# A nanobody against a GreAB transcription elongation factor

A tryptophan on a β-strand near the C-terminus is the most distinctive residue of this site on the Bacteroidota transcription elongation factor GreAB. Valines and a lysine share its strand, and an acidic helix lies alongside. Everything said here about structures and binding comes from computational prediction, not measurement.

The target sequence, possibly a single domain of the protein: MIDIKKLDEDLTALVKAKIALSKLTYADNDYDKIEEELHDLEDDFQENYGEYLEEALADVHDEFCPDNDVLLPIAYLADEYVVTEDTIDVAPGHGVLVEADDFASSKVTLALAPKPTRIVLQAGNDHKEVVWKAS

The starting nanobody: EVQLVESGGGLVQAGGSLGLSCSASGLTISINSMGWYRQAPGKQREFVARILRDDLESYADTVKGRFTISRDNAKNTVYLQMNSLKPEDTAVYYCSSKSKGGVVYWGQGTLVTVSS

Folding the sequences together gives this model.
Amino acid sequence: MIDIKKLDEDLTALVKAKIALSKLTYADNDYDKIEEELHDLEDDFQENYGEYLEEALADVHDEFCPDNDVLLPIAYLADEYVVTEDTIDVAPGHGVLVEADDFASSKVTLALAPKPTRIVLQAGNDHKEVVWKAS
Amino acid sequence: EVQLVESGGGLVQAGGSLGLSCSASGLTISINSMGWYRQAPGKQREFVARILRDDLESYADTVKGRFTISRDNAKNTVYLQMNSLKPEDTAVYYCSSKSKGGVVYWGQGTLVTVSS
Repeated sequence: MIDIKKLDEDLTALVKAKIALSKLTYADNDYDKIEEELHDLEDDFQENYGEYLEEALADVHDEFCPDNDVLLPIAYLADEYVVTEDTIDVAPGHGVLVEADDFASSKVTLALAPKPTRIVLQAGNDHKEVVWKAS
Repeated sequence: EVQLVESGGGLVQAGGSLGLSCSASGLTISINSMGWYRQAPGKQREFVARILRDDLESYADTVKGRFTISRDNAKNTVYLQMNSLKPEDTAVYYCSSKSKGGVVYWGQGTLVTVSS
């Protein structure tokens, strides 16, 4: 049984580490430390939650984009998030590119986000949809 | 044989409300994703609302806050409550069902006309 609160805390930490690394370059003194921390968090996250999230991602792909291969859960961490005090949202247009029949004329992405742990589908410029929540 | 039968369409003035129903037979709606789509004359069919197997709802941006999808598993029926209707909502509205494994069923459609 997956502890949903702990999953969300761990995903939040992982996303924050990813954001922190994105603000650095190889020249920054803290780069190697943050990069190592991110890799450790990714490894732990995959070990603890990988099977659970792979099943969720498979269900989402079956519903929305059955012709696209399901990737490892960490691949669905977006390159950019919009962070507020209470929420973390996927930045527009970021995530794994997929082909979805409902939005055949649009670019479609899937990404994981915490607070709460969920999978977000974005289509074109304006459509954003939560297609799965941890429960 | 699977059938989805929409009802509740008609003529309504802008700002009004209309409720659509989709009665399903030959499938069980509680184990499928159910949706509403619409097609205006000369345009592509577009997504309006969906309710997933776990009751997670989503809406096209153009209808958020005005339309509500719901389902009654005991009656095997899906609903679309449409409030604050605009002339741009004029279309044939289709019910859809998608099973796990990807088989999609469509209803025949019900016409909604919103006049100024």

Numbering runs sequentially along each chain, without an antibody scheme. In the starting model, the binder's S33, L52, R53 and K98 gathered around E63 on the target's helix. The binder's L56 lay along the target's strand at W132, and its framework residues Y37 and F47 reached target D102, F103 and H127. Each candidate was made from the best design so far, called the reference, and compared with it. All changes are in the binder.

## Candidate 1

The changes were L56F in CDR2 and K98R in CDR3, and the predicted hold on the target was far looser. L56 had covered the target's strand from V130 to K133, while K98 had hydrogen-bonded to the backbone of target E63. Both substitutions add bulk, but the variant could not be placed reliably, so the contacts offer no explanation. The starting design remained the reference.

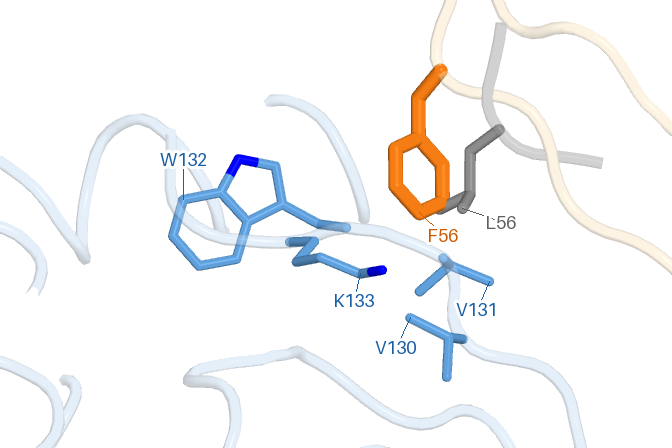
L56F beside target V130 to K133, with the old side chain in gray, the new one in orange and the target's residues in blue. In every panel, a dashed line is a polar contact in that particular model; a bond that most other predictions lack is treated as absent in the text.

## Candidate 2

There was reason to expect that D54N and L56F in CDR2, with V104A in CDR3, made binding stronger. D54 had made no lasting contact, whereas N54 rested against target W132 and hydrogen-bonded to the K133 backbone and, through its own backbone, to S135. A neutral amide can donate hydrogen bonds and may sit more comfortably than a carboxylate on this acidic protein. F56 covered the same stretch of strand as leucine, with a broader face. Position 104 stayed clear of the target.

The pose also shifted. The binder's R50 gained a salt bridge to target E63 and its L52 reached W132, while Y37 and F47 let go of target D102 and H127. No single change could be credited, and all three went into the new reference.

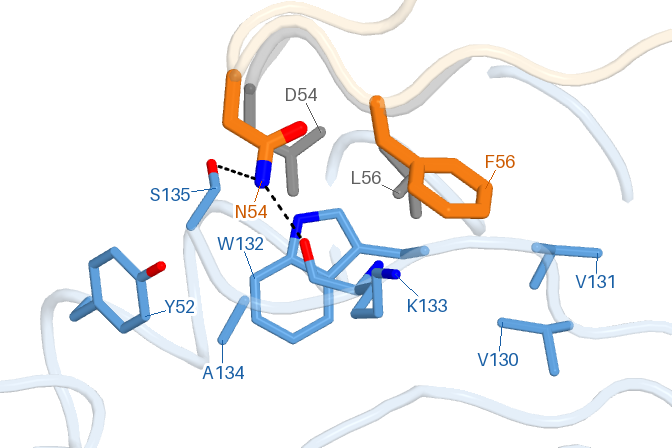
L56F and D54N near target Y52 and V130 to S135, with the old binder laid onto the new pose.

## Candidate 3

The K98R variant was predicted to bind about as well as the reference. K98 now held target E63 by both a salt bridge and a hydrogen bond to its backbone. Arginine kept the salt bridge and lost the hydrogen bond, which suggests that a long cationic side chain mattered more than its exact tip. Lysine stayed.

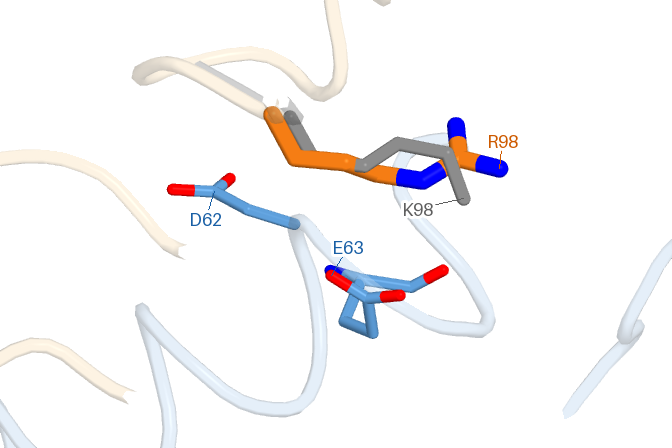
K98R beside target D62 and E63.

## Candidate 4

This candidate combined S33T in CDR1, R50E in CDR2 and G102E in CDR3, and its modelled grip was much looser. S33 had hydrogen-bonded to target E63, R50 had paired with the same carboxylate, and G102 had grazed target D62 and P66. No dependable pose emerged. Repulsion between the new glutamates and the acidic helix was a plausible cause, and none of the changes was kept.

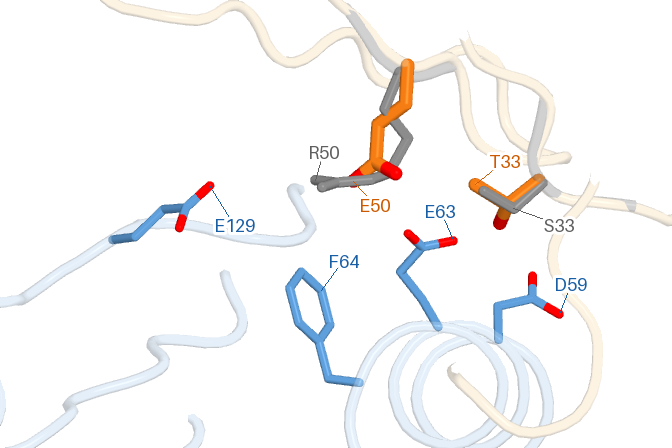
R50E and S33T near target D59, E63, F64 and E129, with the variant laid onto the earlier design's pose.

## Candidate 5

N54L with F56E was expected to make binding far weaker. The variant's position was uncertain, but leucine cannot make the side-chain hydrogen bond that N54 offered the target's K133 backbone. Glutamate would also put a charge where F56 had covered target V130, V131 and W132. Either could have done the damage, and both were dropped.

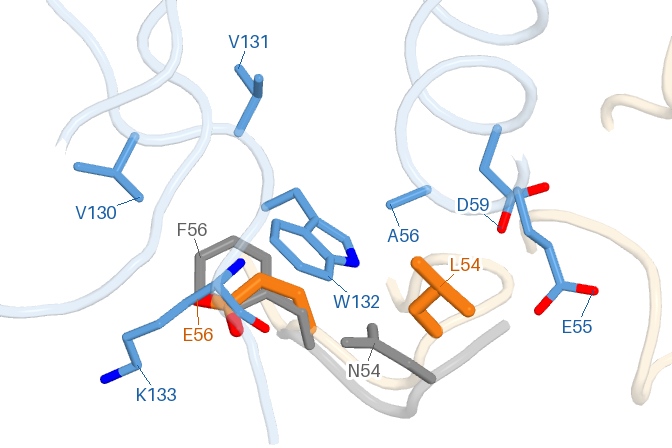
F56E and N54L near target E55, A56, D59 and V130 to K133, with the variant laid onto the earlier design's pose.

## Candidate 6

Carrying R53G and N54Q in CDR2 and G101S in CDR3, this variant was predicted to be a much worse binder, with no trustworthy placement. Glycine removed a side chain that had formed salt bridges with target E55 and D59. Glutamine pushed the amide at 54 farther out, and serine may have disturbed the backbone through which G101 bonded to target D62. These effects could not be separated, and the reference stood.

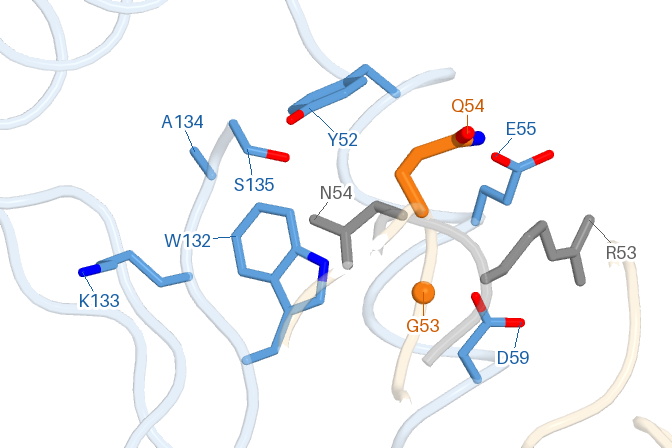
N54Q and R53G near target Y52, E55, D59 and W132 to S135, with the variant laid onto the earlier design's pose.

## Candidate 7

The only change was L52I in CDR2, and the computed hold was far looser. L52 had leaned on target W132, while the isoleucine variant found no convincing pose. The two residues are equally large and similarly hydrophobic, so shape was the likely problem: isoleucine branches at the β-carbon and may crowd the loop. Leucine was retained.

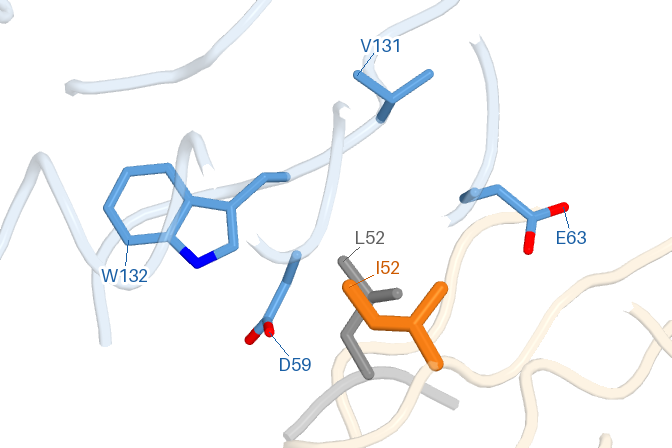
L52I among target D59, E63, V131 and W132.

## Candidate 8

There was reason to think that R53K made binding weaker. Lysine preserved the salt bridges to target E55 and D59 but no longer lay against E55, and the neighboring binder residue N54 lost its contact with target W132. Positive charge was apparently not enough here, and the way the side chain seated the loop may have counted for more. The change was discarded.

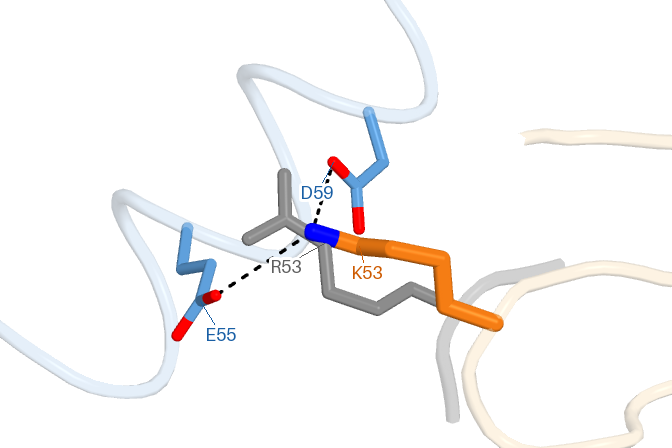
R53K beside target E55 and D59.

## Candidate 9

The variant with R50K and K98R was predicted to bind far worse and could not be positioned with confidence. Both original residues had formed salt bridges with target E63, and R50 had also lain against target F64. Since K98R alone had been tolerated, suspicion fell on losing the flat guanidinium at 50, although the combination could have been responsible. Neither change was kept.

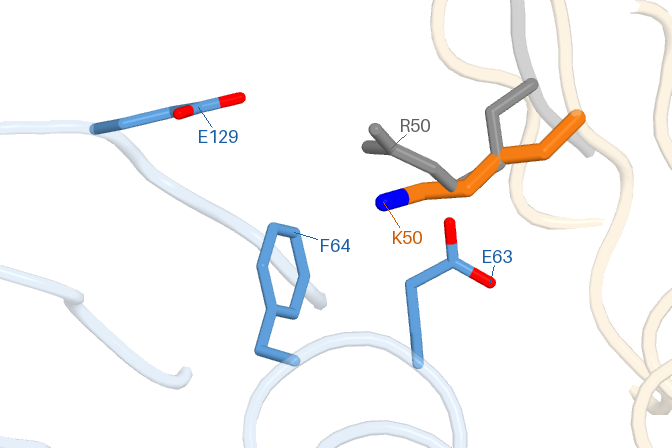
R50K near target E63, F64 and E129.

## Candidate 10

Here R50E was made alone, and the predicted hold was much looser. The salt bridge to target E63 would become an encounter between like charges, with target E129 also nearby. No reliable pose formed, as such repulsion would suggest. This change alone could account for candidate 4, and arginine stayed.

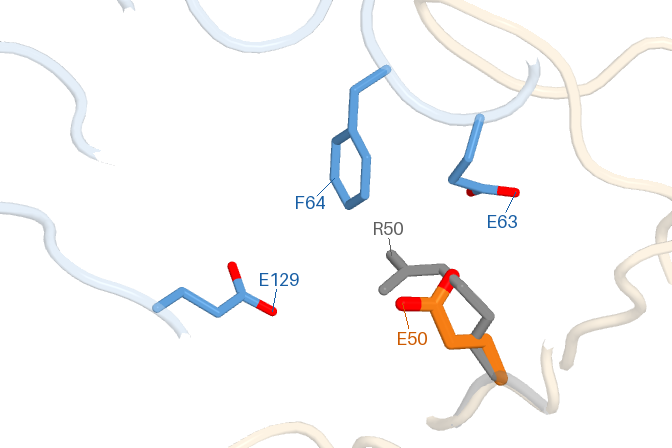
R50E near target E63, F64 and E129, with the variant laid onto the earlier design's pose.

## Candidate 11

S58P in CDR2 with S99T in CDR3 was expected to weaken binding greatly. S58 had only brushed target E129 and V130, and S99 target D62, so these contacts do not explain why the variant lacked a dependable pose. Proline and threonine both restrict the backbone and might have distorted the binder itself. Both serines remained.

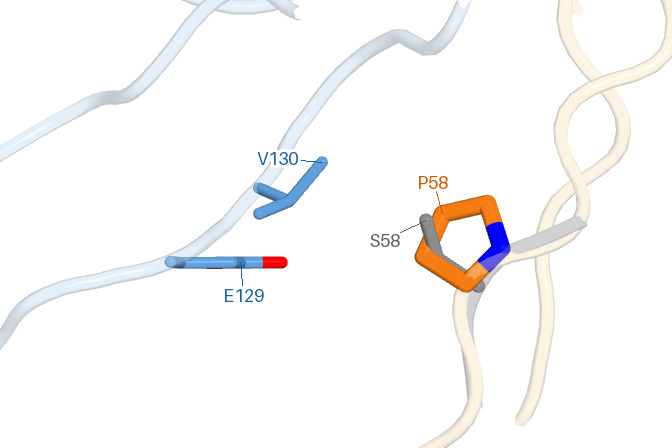
S58P near target E129 and V130, with the variant laid onto the earlier design's pose.

## Candidate 12

With N54D and F56L, the variant was predicted to be a far worse binder than the reference. D54 merely skimmed target W132 and K133, without the hydrogen bonds of N54, and L56 no longer touched K133. The binder's R50 lost target E63 and its L52 lost W132, while starting contacts returned, including binder F47 against target H127.

This undid candidate 2 except for V104A, so that gain evidently needed N54, F56 or both. They stayed in the reference.

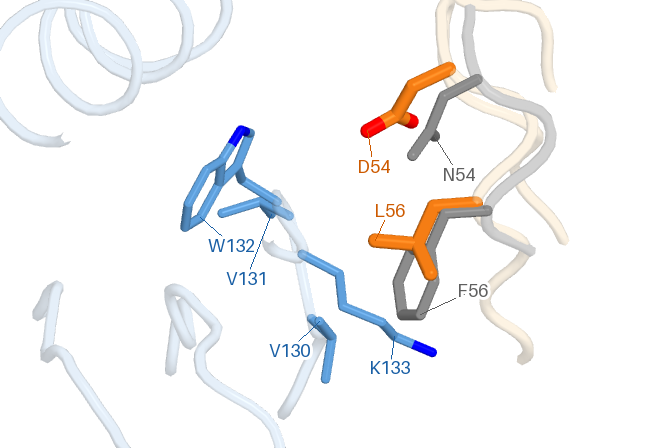
F56L and N54D beside target V130 to K133, with the old binder laid onto the new pose.

## Candidate 13

The change was G102E alone, and the modelled hold was far looser, with no well-defined pose. Glycine had made only glancing contact with target D62 and P66. Glutamate would bring bulk and negative charge next to that aspartate, and the loop may also have needed glycine's flexibility. G102 was kept.

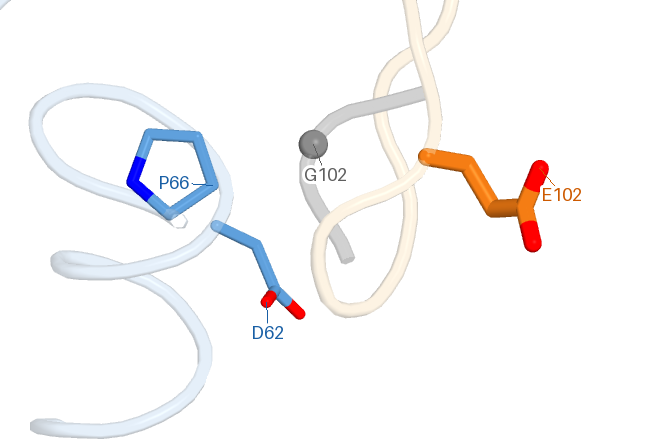
G102E near target D62 and P66, with the variant laid onto the earlier design's pose.

## Candidate 14

There was reason to expect that N54D with K98L made binding far weaker. Aspartate would lose the amide donor facing the target's K133 backbone, and leucine could offer target E63 neither a salt bridge nor a side-chain hydrogen bond. With no credible pose, the blame could not be divided, and the reference was unchanged.

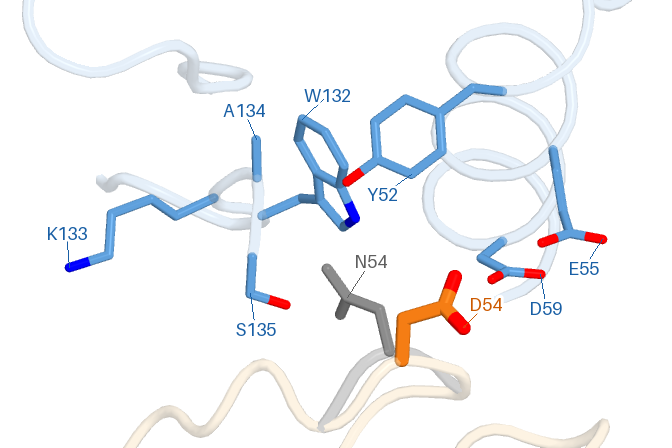
N54D near target Y52, E55, D59 and W132 to S135, with the variant laid onto the earlier design's pose.

## Candidate 15

The variant with S33N and L52M was predicted to be a better binder than the reference. N33 kept serine's hydrogen bond to target E63 and added one to the D59 backbone. M52 lay against target D59 and V60, where leucine had touched W132. The longer amide and the flexible, unbranched methionine both seemed to suit the helix, though their contributions were not separated. Both entered the new reference.

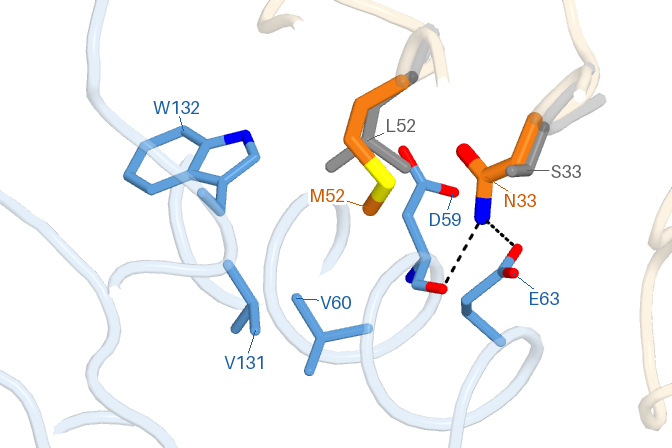
L52M and S33N among target D59, V60, E63, V131 and W132.

## Candidate 16

K98R was made on this new reference, and the predicted hold was neither tighter nor looser. Arginine still lay against target E63 but lost both the salt bridge and the hydrogen bond to its backbone. The contacts do not explain why this cost so little, though a nearby positive charge may have sufficed. Lysine stayed.

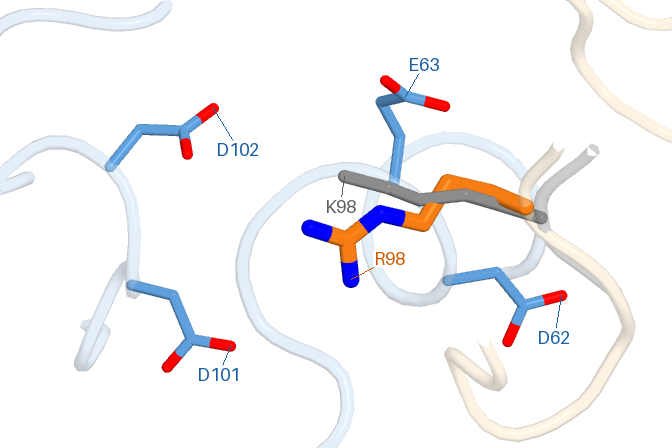
K98R near target D62, E63, D101 and D102.

## Candidate 17

R50K with N54S was expected to make binding much weaker. K50 kept the salt bridge to target E63 but lost contact with F64. S54 only grazed target D59 and W132, and the hydrogen bonds to K133 and S135 disappeared. The binder's K98 also lost its salt bridge to target E63. New contacts from binder M52 to target E63 and binder R53 to target D62 apparently did not compensate. Either shortened side chain could have been responsible, and neither was kept.

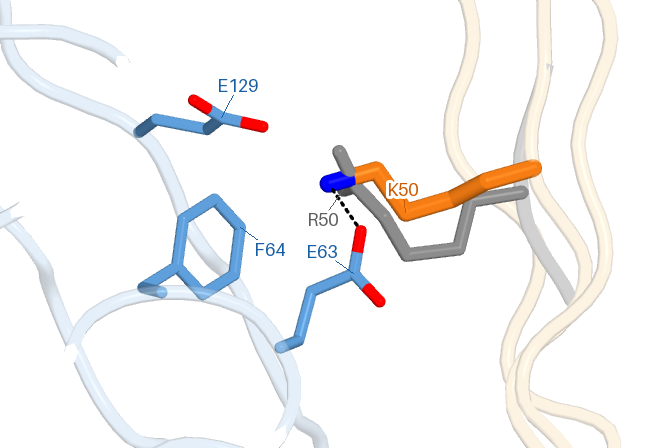
R50K near target E63, F64 and E129.

## Candidate 18

The R53M variant was predicted to bind better than the reference. By now R53 contacted only D59 on the target, lying against it in a salt bridge. Methionine gave up that charge pair, kept the close contact and hydrogen-bonded to D59 through its backbone, while binder N33 gained a further hydrogen bond to D59. As with lysine earlier, the seating of the loop seemed to matter more than charge. This variant became the reference.

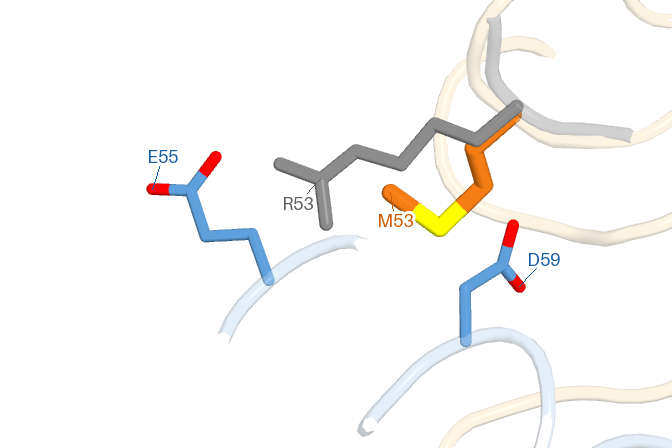
R53M beside target E55 and D59.

## What this target wants from a binder

The best design overall was candidate 18, carrying S33N, L52M, R53M, D54N, L56F and V104A. It was predicted to bind far better than the starting nanobody, through a confidently modelled interface.

Its sequence: EVQLVESGGGLVQAGGSLGLSCSASGLTISINNMGWYRQAPGKQREFVARIMMNDFESYADTVKGRFTISRDNAKNTVYLQMNSLKPEDTAVYYCSSKSKGGVAYWGQGTLVTVSS

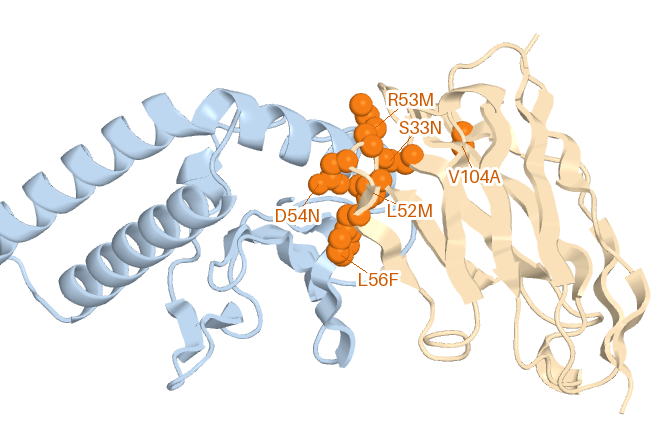
The final complex, with the target in pale blue, the binder in pale orange and the side chains that differ from the start as orange spheres.

The predictions favored a binder that spans the acidic helix and the tryptophan's strand. On the strand, they favored an aromatic at binder position 56 over target V130 to K133, together with asparagine at 54 touching W132 and bonding to the K133 backbone. Every candidate that replaced N54 fared far worse, though each carried another change too.

Around target E63, they favored arginine at binder position 50, which also reached target F64 and E129 in the final model, and a long cation at 98, with lysine or arginine serving. Around target D59 and V60, they preferred neutral, well-fitting side chains: asparagine at 33 and methionine at 52 and 53. The binder's G101 supplied a backbone hydrogen bond to target D62.

The clearest things to avoid were glutamate at 50 or 102, β-branched isoleucine at 52 and lysine at 53. Acidic as this target is, the predictions favored positive charge at particular positions, and elsewhere rewarded close fit and hydrogen bonds involving the backbone.